User: How does an antibody grip a largely helical surface where greasy phenylalanines lie close to charged glutamates, aspartates and lysines? The target is a tetratricopeptide repeat protein from an unclassified Wolbachia, and the binder is an antibody Fv.

Target sequence: MFERVSPVFEKHYGSGHIQVAKLLVSHGGTHGDLGDHKEKKELLEQAFPIFEEHYGPDHPEVAKLLADLCEVYGTLGDHKKQQESFARAVSIFKEHQSPNHF

Starting binder: VH: EVQLVESGGGVVQPGGSLRLSCAASGFFLPLRNAHWVRQAPGKGLEWVSVIDPYELDLYYADSVKGRFSISRDDSKNSLYLQMNSLRTEDTALYYCAKETSRRGYYDDYQAHYFDVWGQGTTVTVSS VL: QSVLTQPPSASGTPGQRVTISCSGSSSNIGRGGVNWYQQLPGTAPKLLIYSNNNRPSGVPDRFSGSKSGTSASLAISGLQSEDEADYYCAALEKGFIWVFGGGTKLTVL

Backbone model:
Amino acid sequence: MFERVSPVFEKHYGSGHIQVAKLLVSHGGTHGDLGDHKEKKELLEQAFPIFEEHYGPDHPEVAKLLADLCEVYGTLGDHKKQQESFARAVSIFKEHQSPNHF
Amino acid sequence: EVQLVESGGGVVQPGGSLRLSCAASGFFLPLRNAHWVRQAPGKGLEWVSVIDPYELDLYYADSVKGRFSISRDDSKNSLYLQMNSLRTEDTALYYCAKETSRRGYYDDYQAHYFDVWGQGTTVTVSS
Amino acid sequence: QSVLTQPPSASGTPGQRVTISCSGSSSNIGRGGVNWYQQLPGTAPKLLIYSNNNRPSGVPDRFSGSKSGTSASLAISGLQSEDEADYYCAALEKGFIWVFGGGTKLTVL
């Protein structure tokens, strides 16, 4: 069902819209549950630049998507991308721990 | 291989302290909520505590609040439970568990569950 | 002390369909999804069902879940001897706090 909804969302909002990116993330989760890890990776990678543009590169939503990417890269054996995603996600989480920055 | 391995259990007197450790391998523990869950002999599962990636949301079961402290060491990929003022009712097998989510922004996609559990470490509190 | 109520035991014969109930409240099952965990003797719990009715990879399709209002049900069709285990429902209670059912010991006769 959601595969058929994605083209409708793109027509309505445009392919670079955050609502389309959110659908890509949601759809990727469904593929992961079914064992389609390559499809999950591709969907999350498509969503990622839209998340960065919308939220900014250091936003918690970007860190959460990096954590999802980190897990899927690990599953697929891409340890370089796994480590890069991990390091960046942890950096964002640590930035948001400090009480003196808000 | 994805694993969680608990250690640090033992026999202590009431009022004593123990520090439990949980080492993760095959994945990076700091990116998700991590939990302690316990099971008293012959009893059911009881949730104990959670720590989130930001370390801003630390929650405890009422039964352990003020006595137990959860923490994480990112460099060792490890979770800890400091248990103070132990009571006989704290006697249990202690599991660490990783929460993961099927992330989604629409109702049908959202889910949270414990996807990886350790085998547990035994704490016995007796005189 | 479980917030979620399960029958303490259930039984069936091989090939039968068995259901295990889980009763909660509006503050837990009524607001969110229900998970089910299987615990074989001497082992850690294993995720069986998440978000009411979803099976993770590797769980046989004879396991199914449902939710109605503040109650949930786990169904096991084609019961097999290896299904003999303890079964726990779980749900979030406001925020990040998890609550478990008291567990149901399933016996295969």

Model: It has to cover the nonpolar side chains while giving buried charges a partner. The structures and outcomes here are all computed, not measured by experiment. Binder residues are marked heavy or light, and numbering is sequential along each chain rather than by an antibody scheme.

At the start, heavy Phe28 and Leu31 in CDR-H1 rest against target Cys70 and Phe86. Heavy Arg32, Lys98, Arg102 and Arg103 pair with target carboxylates. Each step is compared with the parent, the best design so far.

User: Does heavy Tyr54→Val + Arg103→Tyr + Asp108→Gly help or harm binding?

Model: It is predicted to help, and becomes the parent. Heavy Arg103 had salt bridges to target Glu61 and Asp68. In a shifted pose, the tyrosine lies against target Lys22, Val25 and Phe51, taking over from heavy Tyr105, and hydrogen-bonds to target Glu61 and the Ser26 backbone. A ring with a polar tip seems suited to this mixed patch. Heavy Val54 trades a backbone hydrogen bond for broader packing around target Phe93, while heavy Gly108 only grazes target Lys22. No edit can be credited alone.

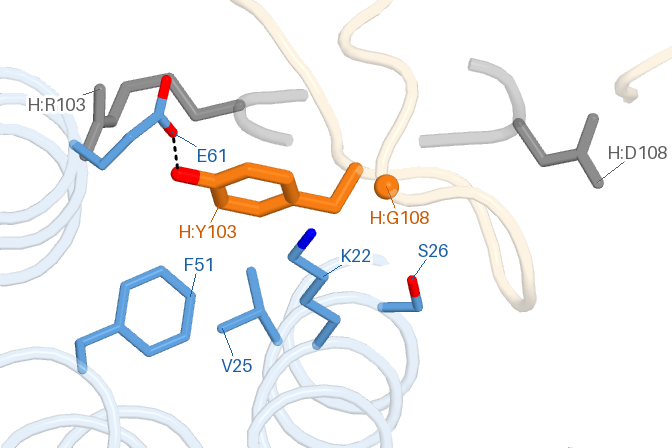
Heavy Arg103→Tyr + Asp108→Gly, with the old binder overlaid on the new pose, old side chains in gray, new in orange, and target Lys22, Val25, Ser26, Phe51 and Glu61 in blue. Dashes in these pictures mark polar contacts in a single prediction; the text counts only contacts that most of the models share.

User: What is expected of heavy Gly26→Val + Tyr59→Lys + Arg102→Glu?

Model: Binding is likely impaired, so the parent stays. Heavy Arg102 loses its salt bridge to target Asp33, and glutamate brings a like charge to that area, a plausible cause. Heavy Val26 only brushes the target, and heavy position 59 has no lasting contact either way.

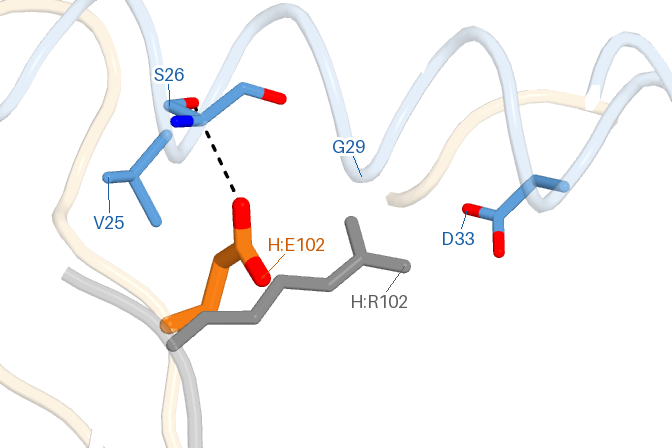
Heavy Arg102→Glu beside target Val25, Ser26, Gly29 and Asp33.

User: Would heavy Leu31→Phe + heavy Tyr106→Gln + light Ser57→Arg disrupt binding?

Model: Yes, severely in the prediction, so they are dropped. Heavy Phe31 occupies leucine's site around target Ala67, Phe86 and Phe93, but the pose moves and heavy Lys98 loses its salt bridge to target Glu71. Heavy position 106 also lets go of target Phe9, and light position 57 of target Asp33. The larger ring may crowd its site, though any of these edits could contribute.

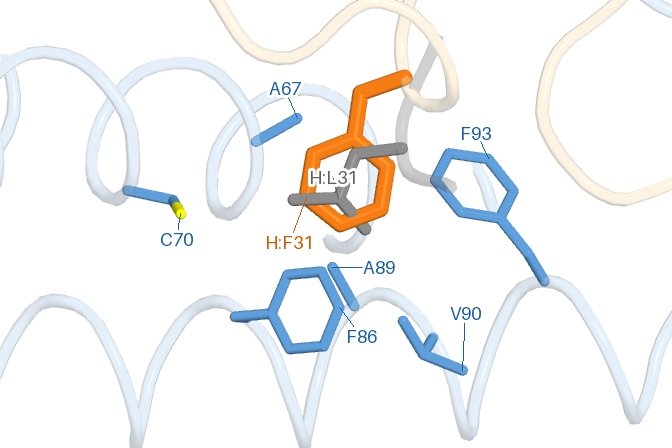
Heavy Leu31→Phe among target Ala67, Cys70, Phe86, Ala89, Val90 and Phe93.

User: Is heavy Leu56→Glu + Arg102→Asn predicted to bind more tightly than the parent?

Model: No; predicted binding is far weaker, and the parent stands. Heavy Leu56 lay against target Gln97, and heavy Arg102 paired with target Asp33, a salt bridge that neutral asparagine cannot make. The variant cannot be placed reliably, so its contacts are unknown.

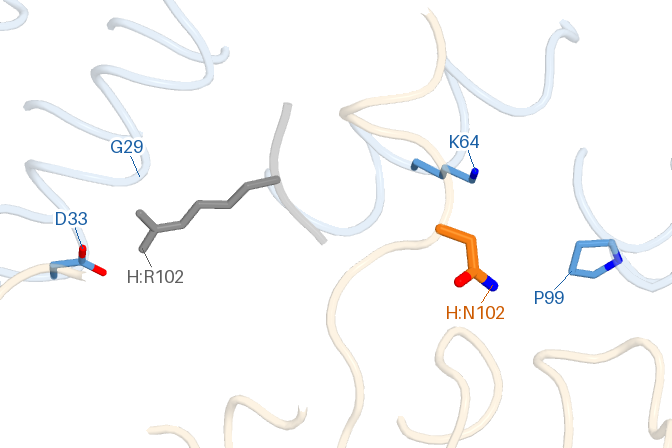
Heavy Arg102→Asn overlaid on the parent's pose, with target Gly29, Asp33, Lys64 and Pro99.

User: Heavy Tyr103→Ser + heavy Gly108→Tyr + light Pro56→Leu: gain, loss or wash?

Model: A large predicted loss, and none is kept. Heavy Ser103 scarcely reaches the patch that tyrosine covered and loses the hydrogen bond to target Glu61. Heavy Tyr108 finds no stable partner, and light position 56 still only skims target Asp33. Removing the ring at heavy 103 is the likeliest cause.

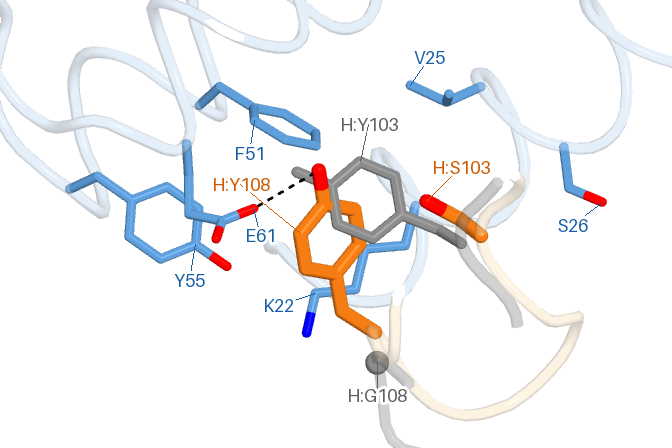
Heavy Tyr103→Ser + Gly108→Tyr with target Lys22, Val25, Ser26, Phe51 and Glu61.

User: Does heavy Asp52→Met + Lys98→Asp + Tyr105→Leu raise binding?

Model: It doesn't; it sharply lowers predicted binding and is discarded. In the parent, heavy Asp52 hydrogen-bonds to target Ser98, heavy Lys98 pairs with target Glu71, and heavy Tyr105 touches target Phe2 and Leu23. Reversing the charge facing that glutamate could be costly, but there is no dependable pose to check.

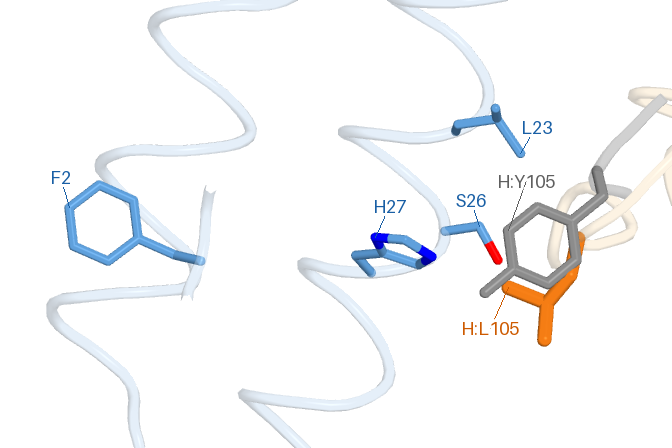
Heavy Tyr105→Leu with target Phe2, Leu23, Ser26 and His27.

User: Tell me plainly whether heavy Tyr59→His + Tyr105→Phe helps or harms.

Model: Neither, really, as modelled, so the parent is unchanged. Heavy Phe105 keeps target Phe2 and exchanges target Leu23 for Ser26, suggesting that the hydroxyl is dispensable. Heavy position 59 again makes no steady contact.

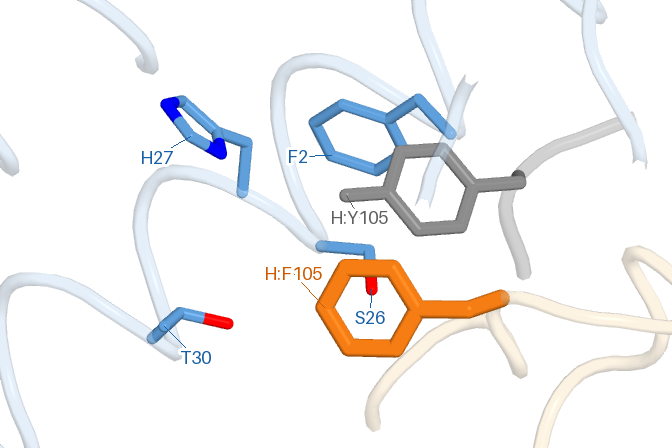
Heavy Tyr105→Phe, with the old binder overlaid on the new pose, near target Phe2, Ser26, His27 and Thr30.

User: What is the expected outcome of heavy Pro30→Glu?

Model: Binding is likely improved, and this becomes the parent. Both residues lie against target Phe86, so the contacts don't explain the gain. Glutamate might free the loop backbone or be drawn toward target Lys94, but no new salt bridge appears.

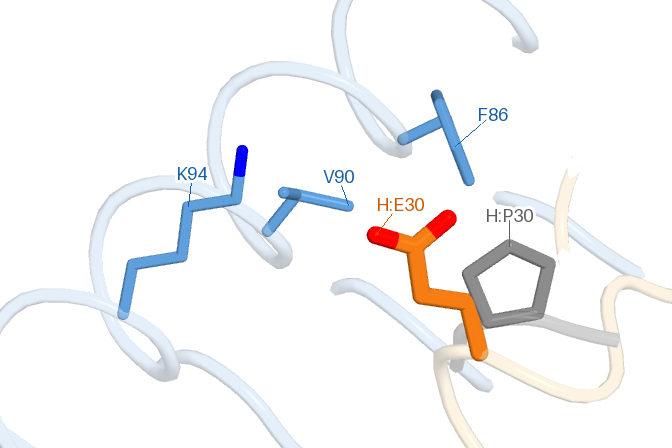
Heavy Pro30→Glu with target Phe86, Val90 and Lys94.

User: Would heavy Leu56→Ala disrupt binding?

Model: No, predicted binding looks undisturbed, though the parent keeps leucine. That side chain meets target Gln97 and His101, whereas alanine only grazes the glutamine. This packing against the target's loop apparently adds little.

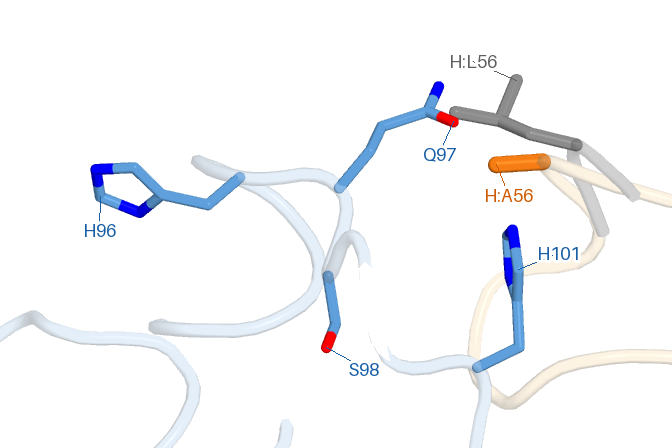
Heavy Leu56→Ala beside target His96, Gln97, Ser98 and His101.

User: Is heavy Tyr106→Asp + light Pro56→Ala expected to bind more tightly?

Model: Yes, it is modelled as tighter, and both edits carry forward. Heavy position 106 has no stable contact in this parent or the variant, and light position 56 loses a faint touch on target Asp33. Nearby, heavy Arg102 gains packing against target Ser26, and light Ser57 replaces its backbone hydrogen bond to target Asp33 with a different hydrogen bond to that residue. The benefit may be indirect and cannot be assigned to either edit.

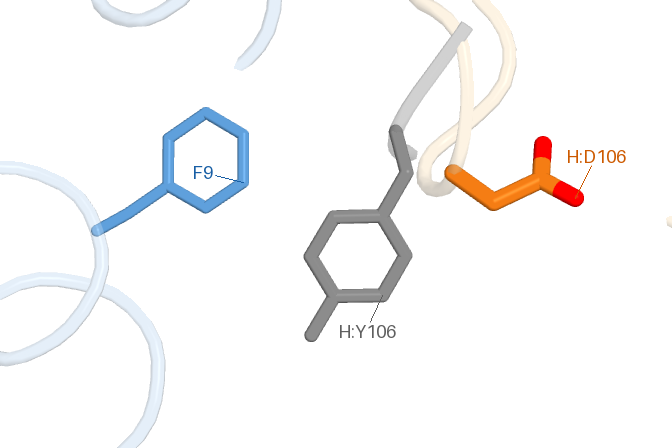
Heavy Tyr106→Asp with target Phe9.

User: Quick check on heavy Pro53→Val + Tyr105→Val: gain, loss or wash?

Model: A predicted wash, so neither is kept. Heavy Val53 stays on target Phe93 and adds a backbone hydrogen bond to target Gln97 as the pose shifts. Heavy Val105 holds target Leu23 but releases Ser26. These changes may cancel or simply matter little.

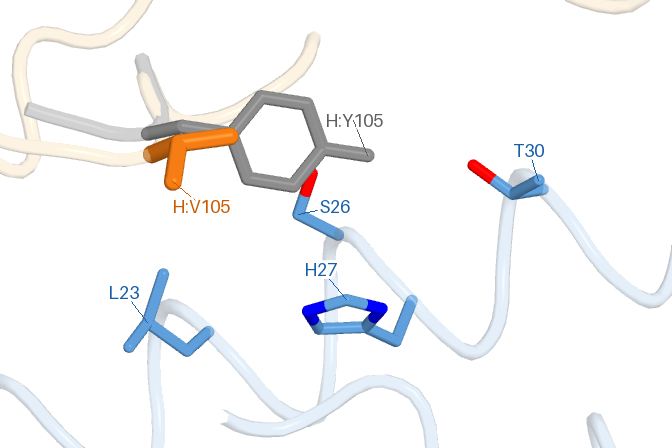
Heavy Tyr105→Val near target Leu23, Ser26, His27 and Thr30.

User: Say whether heavy Leu58→Thr + Arg102→Asn + Tyr105→Val raises binding.

Model: It doesn't; computed binding falls steeply, and the parent stays. Heavy Arg102 lay along target Ser26 and Gly29, hydrogen-bonded to the latter's backbone and paired with target Asp33. Asparagine does none of this. The pose shifts, heavy position 105 disengages, and light Ser57 loses its hydrogen bond, while heavy position 58 has no lasting contact before or after. Losing the long, positive arginine is the leading suspect, as it fits the earlier steps that replaced it.

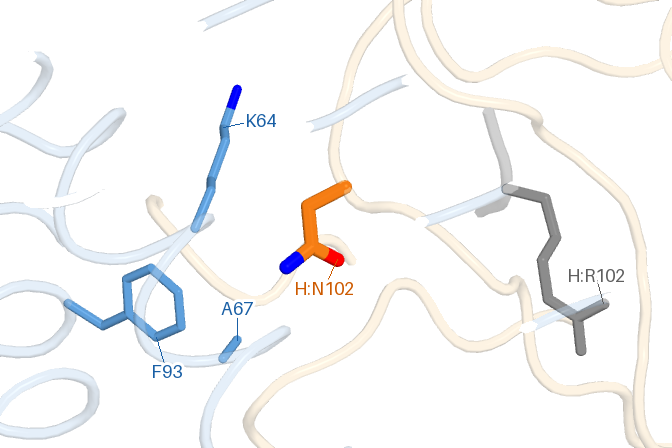
Heavy Arg102→Asn, with the old binder overlaid on the new pose, and target Lys64, Ala67 and Phe93.

User: Does heavy Pro53→Val + His112→Tyr help or harm?

Model: Neither, by prediction, and the parent holds. Heavy Tyr112 hydrogen-bonds to target Lys64, which histidine hardly reached, and heavy Val53 again bonds through its backbone to target Gln97. Meanwhile the pose shifts and heavy Val2 leaves target Glu71. New hydrogen bonds may bring little because they replace bonds to water.

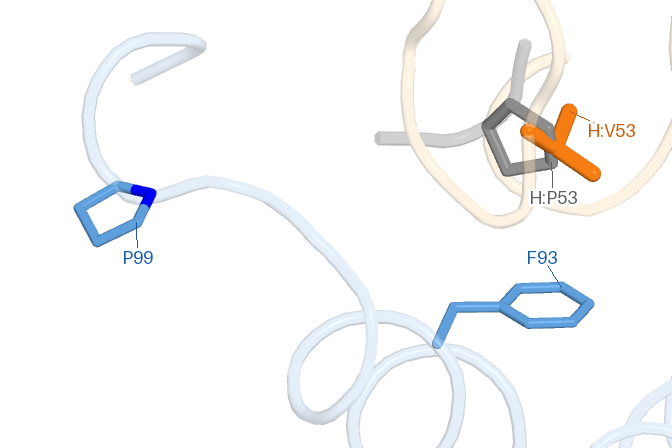
Heavy Pro53→Val with target Phe93 and Pro99.

User: How should heavy Gly26→Ala + Glu99→Asp compare with the parent?

Model: Predicted binding is impaired, so the pair is dropped. Heavy position 26 still only brushes target Glu71, and heavy position 99 has no steady contact. However, that target glutamate loses both its salt bridge with heavy Lys98 and its packing with heavy Val2. The edits may act by unsettling their neighbours.

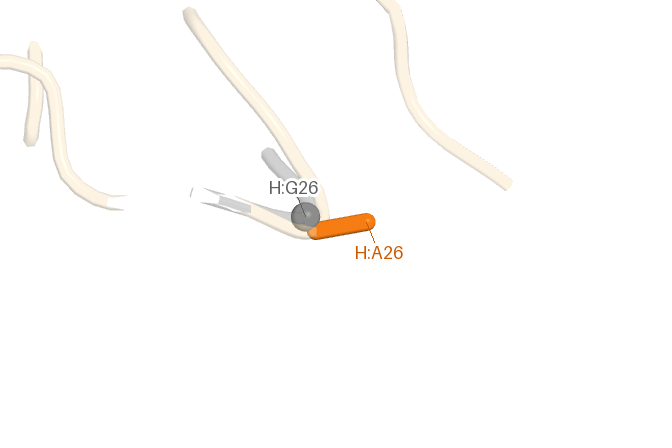
Heavy Gly26→Ala, with no target residue near enough to draw.

User: Would heavy Leu31→Phe + light Gly95→Leu disrupt binding?

Model: Yes, modelled binding is badly disrupted, and neither is kept. Heavy Phe31 retains most of leucine's neighbours but loses target Cys70. The pose moves, parting heavy Phe28 from target Gln82 and heavy Arg32 from target Ala67. Light Leu95 loses glycine's faint contact with target Phe102. Both steps with phenylalanine at heavy 31 shift the pose, suggesting a poor fit, although neither isolates it.

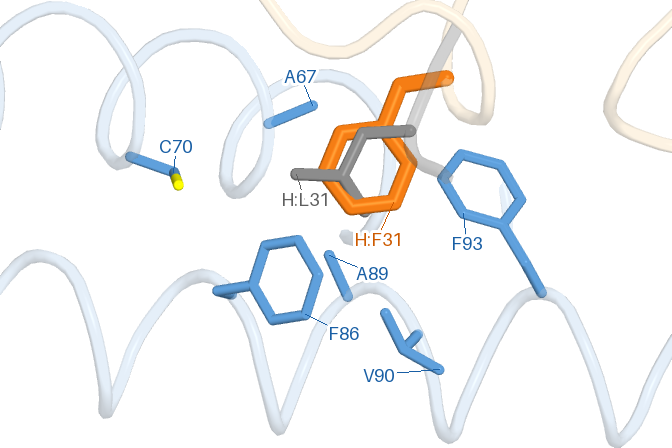
Heavy Leu31→Phe with target Ala67, Cys70, Phe86, Ala89, Val90 and Phe93.

User: Is heavy Leu31→Asp + heavy Asn33→Thr + light Gly95→Val modelled as binding more tightly?

Model: No; predicted binding is much weaker, and the parent remains. No trustworthy pose emerges. Heavy Asn33 and light Gly95 had little or no contact, whereas heavy Leu31 sat among nonpolar side chains. Burying aspartate there would strip water from an unpaired charge, which plausibly explains the loss.

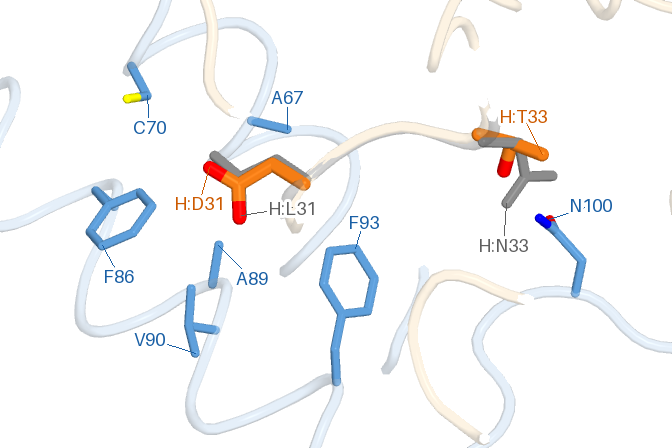
Heavy Leu31→Asp + Asn33→Thr overlaid on the parent's pose, with target Ala67, Cys70, Phe86, Ala89, Val90 and Phe93.

User: Heavy Tyr105→Val alone: gain, loss or wash?

Model: A wash in the prediction, so tyrosine stays. Valine keeps target Leu23 and gives up Ser26 at no evident cost. This strengthens the case that heavy Arg102→Asn drove the loss when the two came together.

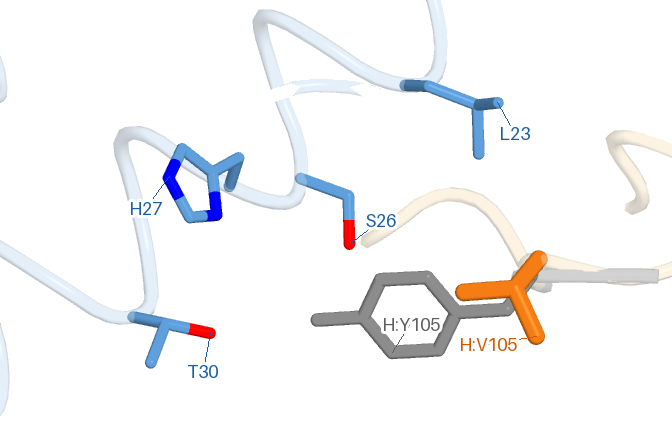
Heavy Tyr105→Val beside target Leu23, Ser26, His27 and Thr30.

User: Which design is best overall?

Model: The one carrying heavy Pro30→Glu + Tyr54→Val + Arg103→Tyr + Tyr106→Asp + Asp108→Gly, along with light Pro56→Ala. It is predicted to bind far better than the start, with a confidently modelled interface.

Final binder: VH: EVQLVESGGGVVQPGGSLRLSCAASGFFLELRNAHWVRQAPGKGLEWVSVIDPVELDLYYADSVKGRFSISRDDSKNSLYLQMNSLRTEDTALYYCAKETSRYGYDDGYQAHYFDVWGQGTTVTVSS VL: QSVLTQPPSASGTPGQRVTISCSGSSSNIGRGGVNWYQQLPGTAPKLLIYSNNNRASGVPDRFSGSKSGTSASLAISGLQSEDEADYYCAALEKGFIWVFGGGTKLTVL

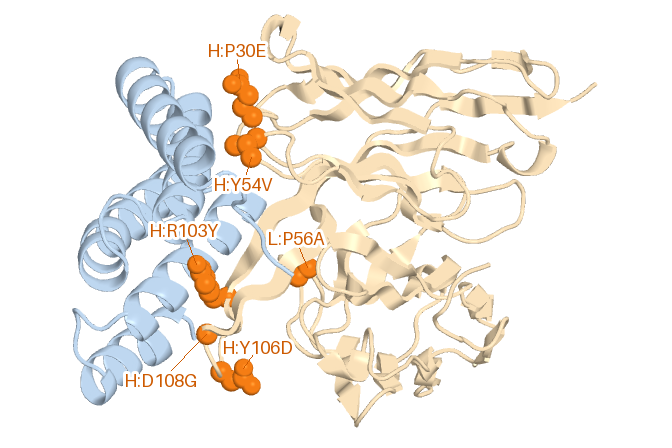
The whole final complex, with the target pale blue, the binder pale orange and side chains that differ from the start as orange spheres.

User: So what does this target want from a binder?

Model: The predictions favor nonpolar cover around target Cys70, Phe86 and Phe93, with leucine at heavy 31 flanked by heavy Phe28, Pro53 and Val54. They favor long, positive side chains facing its acids: heavy Arg32 at target Asp68 and Glu71, heavy Lys98 at target Glu71, and heavy Arg102 at target Asp33, where light Ser57 adds a hydrogen bond. At heavy 103 they favor tyrosine, which covers target Val25 and Phe51 while bonding to Glu61. Glutamate over proline at heavy 30 is the only gain traced to a single edit, and heavy 56 and 105 tolerate smaller side chains.

The warnings are inferred from combined edits. The predictions argue against an aromatic ring or an acid at heavy 31, shrinking heavy 103, removing the positive charge at heavy 98 or 102, and nearby changes that disturb the salt bridge to target Glu71.